# Side-chain changes in a minibinder for a fungal lipocalin-like protein

The target is a lipocalin-like domain-containing protein from Sordariomycetidae.

Target sequence: MVNITGIWNLVSFNIYVNGTSVRQPNGPNPLGKAVIMPQYISFHITTPESAVPLPNETRWRNGADHDIAEIARPFVSYCGRWTAAYLGEQLQLTTAIDVSLDPSWKQRPQRRNVSFVEENGRTYMLLMPVSSLAPTNPGEVSVLKWEKEIS

Starting binder sequence: SKIKAEDLTPEQIAKMDPEEQMKVAFRLISLAAKKIANGEMTLKELLEKMPENLREFVKDVFKGAQ

Predicted starting complex, target first:
């Protein structure tokens, strides 16, 4: 039995090539929440620059196209039902997407390798998307580090 | 693979495809994490199991710990 349930805050999102971080899609201080319930999961990720309201109380959907794109482009948002099982000694999280900002994610299950690190009384979950579904360039590996919220 | 990650040498890991190297490092982190949290193993000892190119990634994982 694997317990990944809880509320998690994103600490880092790095893309690695040959063990070196070459890109941070949401910058050095990303914003992210994961809500994981026993059978359901919801993820939301963006960047601090995109989390700034438009001026004059303008609702984002009423903004100029480039403002809308700056808000939407860095945003990752999806939810669905999850299972977790070992493939050999590697724990894998599989999510069947119900809703995703990127509609291509509903075409097949989203799989992540999972690892846990406990440090200084804090629990971290590492997620590494598997196969060709995440990176567009050969040799790129994405790793997301999440900290469990103690609330 | 039938070979366990903990039985691989840094030289064997370095010869793998880059994605496989990251998967092995990810596995080694998983195996070491509880030991490091319990004081039964140090980060330095984990890094010594890695080829040099993977050590930045491993350090990134444990950055908030030490």
């Amino acid at each position: 039995m694997v317990n990944i349930t809880g509320i998690w805050n994103l600490v880092s999102f790095n893309i690695y090539v040959n063990g070196t971080s070459v890109r941070q899609p949401n910058g050095p201080n990303p914003l992210g929440k994961a809500v994981i319930m026993p059978q359901y999961i919801s993820f939301h990720i963006t960047t601090p620059e995109s989390a700034v309201p438009l001026p004059n109380e303008t609702r984002w959907r009423n903004g100029a196209d480039h403002d809308i794109a700056e808000i939407a482009r860095p945003f990752v948002s999806y939810c669905g039902r999850w299972t977790a099982a070992y493939l050999g000694e590697q724990l894998q999280l599989t999510t069947a997407i119900d809703v995703s900002l990127d509609p291509s994610w509903k075409q097949r299950p989203q799989r992540r390798n999972v690892s846990f690190v406990e440090e200084n009384g804090r629990t971290y979950m590492l997620l590494m998307p598997v196969s060709s579904l995440a990176p567009t360039n050969p040799g790129e590996v994405s790793v997301l580090k999440w900290e469990k919220e103690i609330s | 693979s039938k070979i366990k990650a903990e039985d691989l040498t840094p030289e064997q890991i370095a010869k793998m495809d880059p994605e496989e190297q990251m998967k092995v490092a990810f596995r080694l982190i998983s195996l070491a994490a509880k030991k490091i949290a319990n004081g039964e193993m140090t980060l330095k000892e984990l890094l010594e199991k890695m080829p040099e190119n993977l050590r930045e990634f491993v350090k990134d994982v444990f950055k908030g710990a030490q």

All structures and outcomes here come from computer prediction, and none has been measured in an experiment.

## 1. R27I + L31V

The R27I + L31V mutant comes out about level with the starting design, which remains the running best. In the binder's second helix, Arg27 forms a salt bridge with target Glu89, hydrogen-bonds to its backbone and lies against target Gln90. Isoleucine touches both residues but cannot make the polar bonds. Binder Leu31 only grazes Glu89, and the shorter valine has no lasting contact. The salt bridge seems dispensable here, although a new hydrogen bond from the backbone of binder Ala5 to Glu89 may compensate.

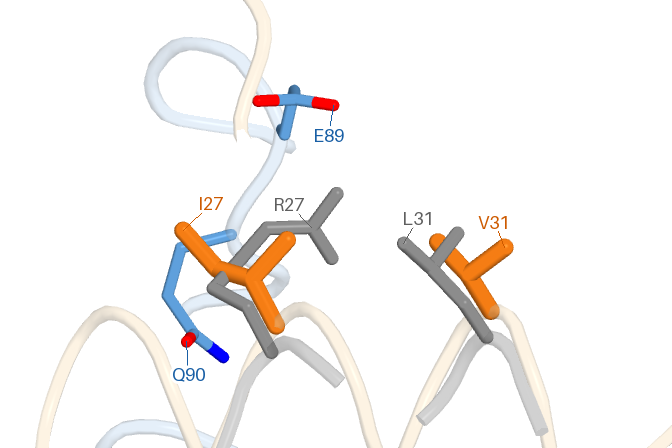
R27I + L31V near target Glu89 and Gln90, with old side chains in gray, new ones in orange and target residues in blue. Here and below, any dashes link polar atoms that lie close in one sampled model; the text follows the consensus of the predictions, so the two can differ.

## 2. E19V

E19V comes out ahead in the prediction and becomes the running best. Binder Glu19, in the second helix, rests against target Gly139 and Val141 and hydrogen-bonds to the Gly139 backbone. Valine gives up that bond but keeps both neighbors. A small nonpolar group probably suits Val141 better than a carboxylate, which is costly to withdraw from water.

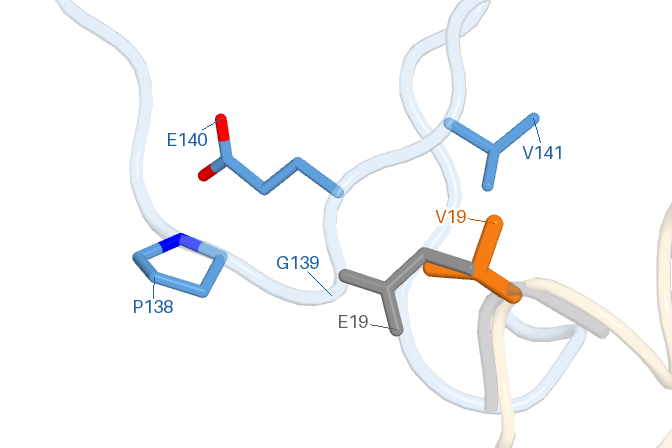
E19V beside target Pro138, Gly139, Glu140 and Val141.

## 3. P18A

The prediction barely moves with P18A, and the change is not kept. Binder Pro18, early in the second helix, leans on target Asn18, whereas alanine only brushes Asn18 and Gly139. Hydrogen bonds appear elsewhere, from binder Glu56 to target Thr20 and from the backbone of binder Lys63 to target Lys145. Either the proline contact contributes little or these bonds offset its loss.

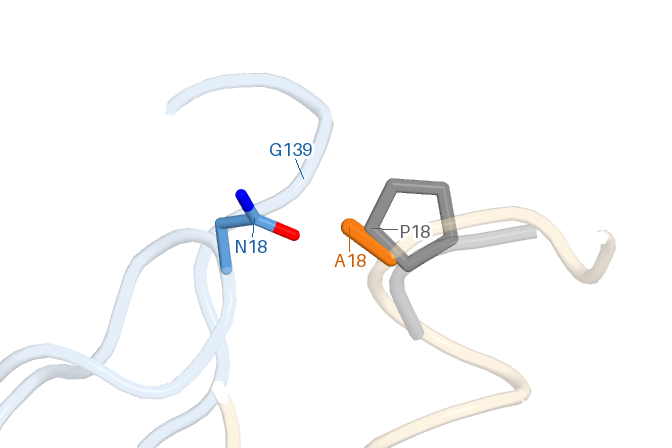
P18A with target Asn18 and Gly139.

## 4. K4R + D60Y

K4R + D60Y is computed to be unfavorable, so the running best stands. Binder Lys4, in a loop near the amino terminus, lies against target Glu89, which arginine hardly reaches. In the binder's fourth helix, Asp60 hydrogen-bonds to target Tyr16, while the bulkier tyrosine meets target Ser12 instead. Both positions loosen or lose an existing contact, and this mutant cannot separate their effects.

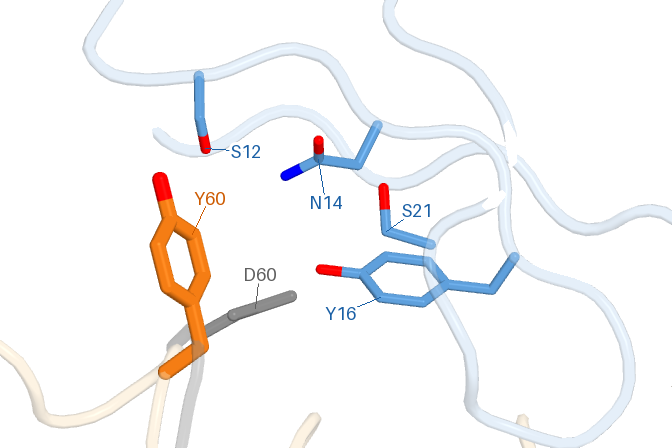
D60Y among target Ser12, Asn14, Tyr16 and Ser21.

## 5. K63P

The prediction puts K63P ahead, and it joins E19V in the running best. Binder Lys63, in the loop after the fourth helix, makes only glancing contact with target Lys145. Proline is similarly peripheral, skimming Lys145 and Glu119, so the contacts do not explain the gain. Proline may stiffen the loop, and removing a positive charge near Lys145 may also help.

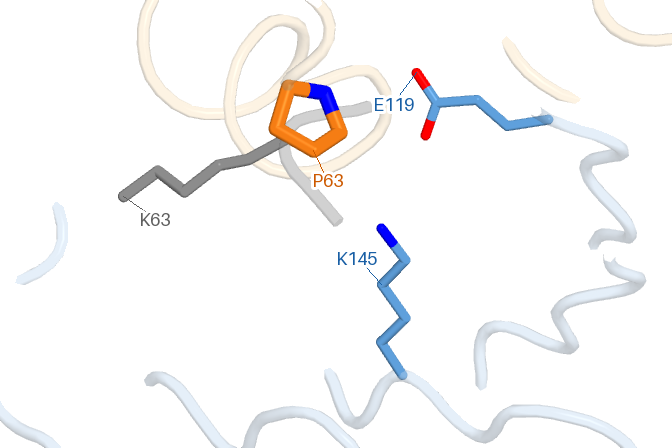
K63P near target Glu119 and Lys145.

## 6. A5V + P18I

A5V + P18I falls behind in the prediction and is dropped. The backbone of binder Ala5, in the amino-terminal loop, hydrogen-bonds to target Glu89, and with valine only a faint contact remains. At binder position 18, isoleucine trades proline's contact with target Asn18 for one with Gly139. The fourth helix also rearranges its contacts, with binder Glu56 losing a hydrogen bond to the target Ser21 backbone and binder Val61 leaving target Val117. Neither change can be blamed individually.

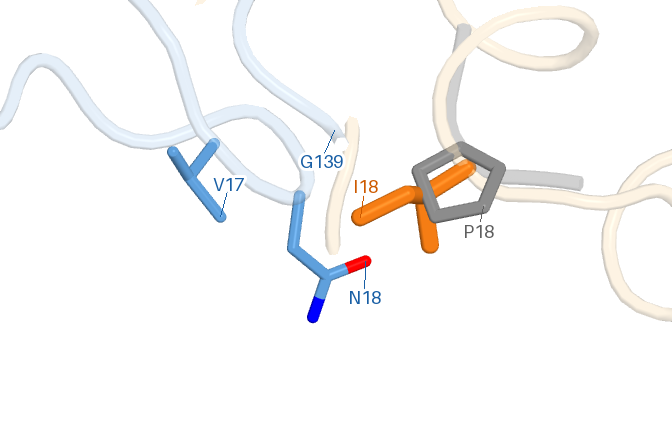
P18I with target Val17, Asn18 and Gly139.

## 7. F57N

F57N is computed to be strongly unfavorable and is discarded. From the fourth helix, binder Phe57 sets its ring against Tyr16 and Val143 on the target's strands. With asparagine, the binder can no longer be placed on the target with confidence, so there are no new contacts to interpret. A small polar amide is presumably a poor substitute for a ring covering this hydrophobic patch.

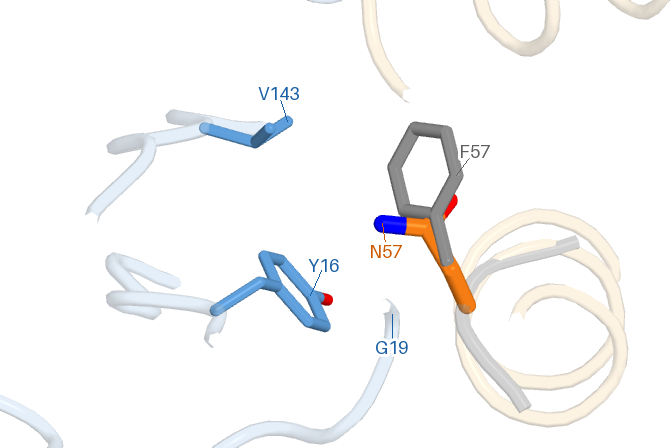
F57N with target Tyr16, Gly19 and Val143.

## 8. K23Y

K23Y makes no clear difference to the prediction, leaving the running best as it is. Binder Lys23, in the second helix, scarcely touches target Met128 and Val130, while tyrosine settles against both. An aromatic ring is chemically reasonable beside these nonpolar residues, yet the added contact brings no evident benefit.

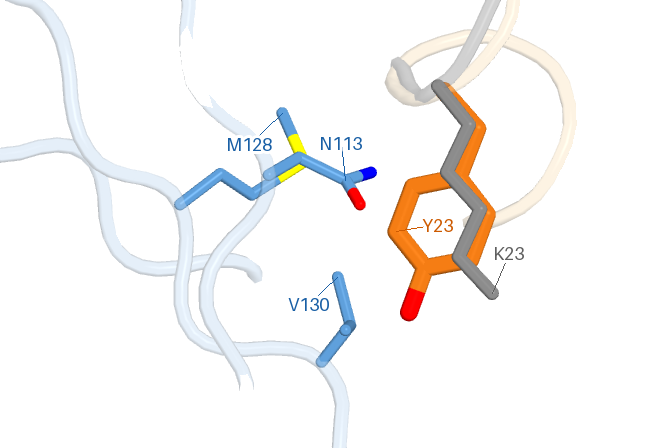
K23Y beside target Asn113, Met128 and Val130.

## 9. F26W

F26W comes out far behind in the prediction and is not carried forward. Binder Phe26, in the middle of the second helix, nestles among target Gln90, Asn113, Val114, Ser115, Leu126 and Met128. Tryptophan keeps most of these neighbors, reaches target Leu127 and Val143, and hydrogen-bonds to Gln90. Meanwhile, binder Arg27 loses contact with Gln90. The site may fit phenylalanine so closely that a larger ring disturbs its surroundings, despite touching more of the target.

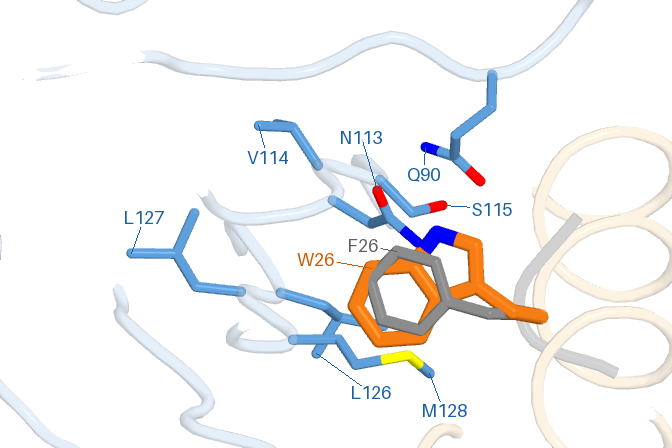
F26W with target Gln90, Asn113, Val114, Ser115, Leu126, Leu127 and Met128.

## 10. A32N + G64D

A32N + G64D is computed to be favorable, and both changes enter the running best. Position 32, in the binder's second helix, has no stable target contact as either alanine or asparagine. In the carboxy-terminal loop, binder Gly64 offers a backbone hydrogen bond to target Glu119. Aspartate keeps it, rests against Glu119 and adds a hydrogen bond to target Asn120. The backbone of binder Ala65 now bonds to Glu119 too.

These additions may outweigh the repulsion between the neighboring negative charges of Asp64 and Glu119. The contacts point toward G64D, but neither change is tested alone.

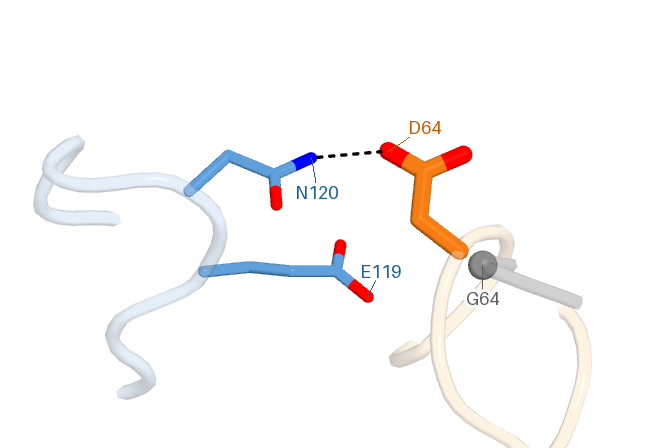
G64D beside target Glu119 and Asn120.

## 11. Q21K

Q21K drops far behind in the prediction, and the running best keeps its glutamine. Neither side chain at this position in the binder's second helix holds a steady contact with the target, so the contacts leave the loss unexplained. An effect on the binder's own structure or charge distribution is possible.

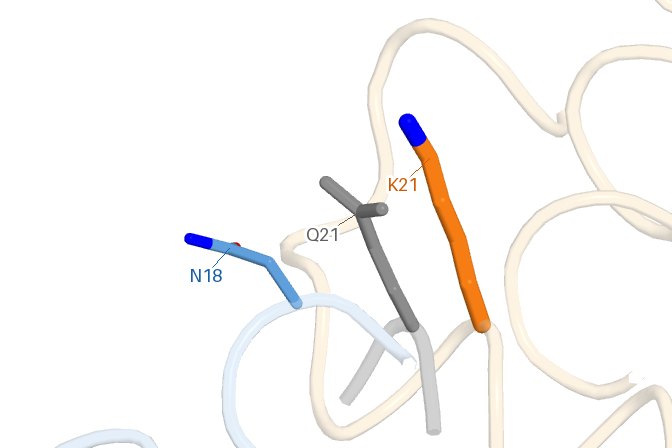
Q21K with target Asn18.

## 12. D60Y

On its own, D60Y is computed to be unfavorable and is set aside. Binder Asp60 again gives up its hydrogen bond to target Tyr16. This time the tyrosine both touches and hydrogen-bonds to target Ser12 and Asn14, apparently without making up the loss. Together with mutant 4, this suggests that a short acceptor for the Tyr16 hydroxyl suits the position better than a large ring reaching elsewhere.

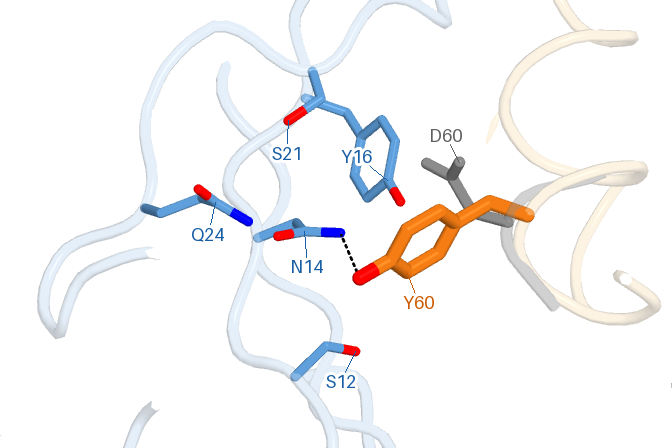
D60Y among target Ser12, Asn14, Tyr16, Ser21 and Gln24.

## 13. F26Y + R27T

The prediction places F26Y + R27T far behind, and neither change is kept. Tyrosine at binder position 26 retains phenylalanine's neighbors and hydrogen-bonds to target Ser115 and the backbones of Asn113, Val114, Ser115 and Leu126. Threonine at binder position 27 touches target Glu89 but loses the salt bridge and the Gln90 contact.

Mutant 1 tolerates losing Arg27, so suspicion falls on fitting an extra hydroxyl into a snug site, whatever bonds it forms. With the changes paired, that remains an inference.

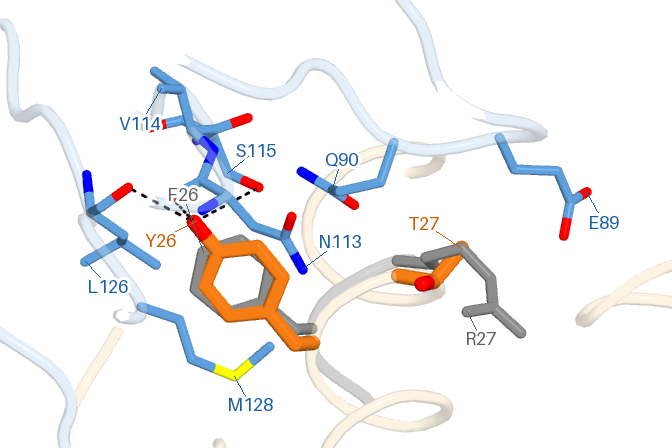
F26Y + R27T with target Glu89, Gln90, Asn113, Val114, Ser115, Leu126 and Met128.

## 14. M22K

M22K is computed to be highly unfavorable, so methionine stays. Binder Met22 extends from the second helix to target Tyr16 and Val141. The lysine mutant yields no reliable model of the complex. Lysine is similarly long and flexible, but it probably brings a charge into a nonpolar patch with no partner to balance it.

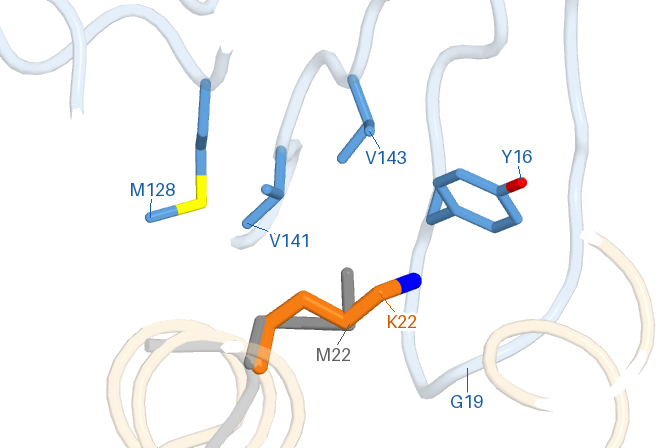
M22K with target Tyr16, Gly19, Met128, Val141 and Val143.

## 15. F62R

F62R comes out behind the running best in the prediction and is left out. Binder Phe62, just past the fourth helix, lies against target Val117. Arginine keeps that contact, hydrogen-bonds to the target Glu118 backbone and forms a salt bridge with Glu119. However, binder Val61 loses Val117, and the backbone of binder Asp64 loses its bond to Glu119. The new polar bonds seem not to repay the loss of the ring and the disturbance of its neighbors.

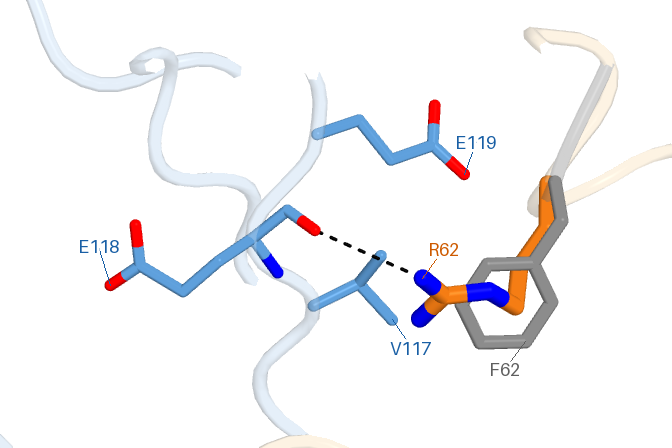
F62R with target Val117, Glu118 and Glu119.

## 16. F26V + A37Y

F26V + A37Y lands far behind in the prediction and is not adopted. Of the target residues surrounding binder Phe26, valine reaches only Leu126, and the backbone hydrogen bond to Ser115 disappears. Farther along the second helix, binder Ala37 touches target Glu118, whereas tyrosine meets Glu119 and Asn120. An underfilled site at position 26 is a likely cause, although A37Y may contribute.

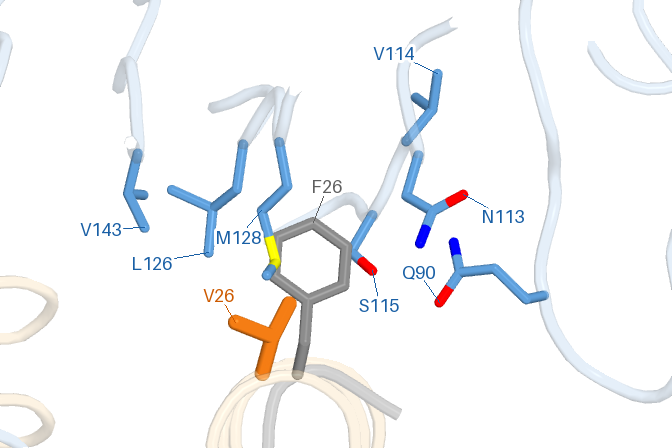
F26V with target Gln90, Asn113, Val114, Ser115, Leu126, Met128 and Val143.

## The final design and what this target wants

The best design overall is mutant 10, which carries E19V + A32N + K63P + G64D. It comes out far ahead of the start in the prediction, with a confidently modelled interface.

Final binder sequence: SKIKAEDLTPEQIAKMDPVEQMKVAFRLISLNAKKIANGEMTLKELLEKMPENLREFVKDVFPDAQ

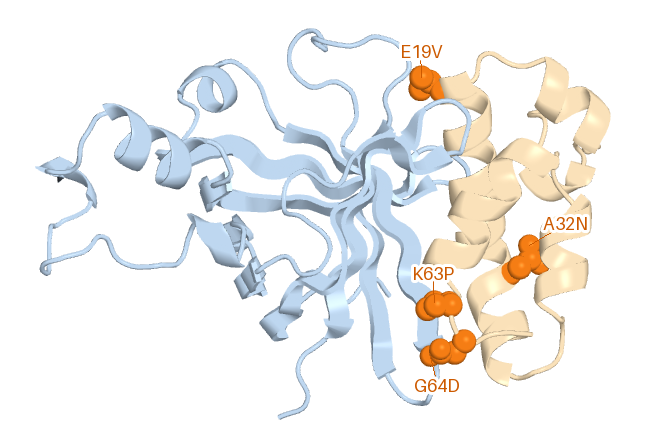
The final complex, with the target in pale blue, the binder in pale orange and side chains that differ from the start as orange spheres.

The predictions favor well-fitted hydrophobic side chains against the target's strands. Binder Phe26 sits by target Leu126, Met128 and the stretch from Asn113 to Ser115, and every mutant replacing it fares much worse. Binder Met22 and Phe57 cover target Tyr16, Val141 and Val143, where nonpolar bulk appears essential. Valine is preferred to glutamate at binder position 19, beside target Val141, and phenylalanine to arginine at position 62, beside target Val117.

Around this core, the predictions favor binder Asp60 as a short hydrogen-bond partner for target Tyr16, along with proline at position 63. Binder Asp64, reaching target Asn120, is favored in combination with Asn32. Binder positions 18 and 23 each tolerate a substitution, as do 27 and 31 together.

The computed outcomes argue against resizing Phe26, putting polar or charged groups at binder positions 22 and 57, and placing tyrosine at 60 or lysine at 21. They also discourage trading a well-fitted side chain for one that merely adds hydrogen bonds or a salt bridge.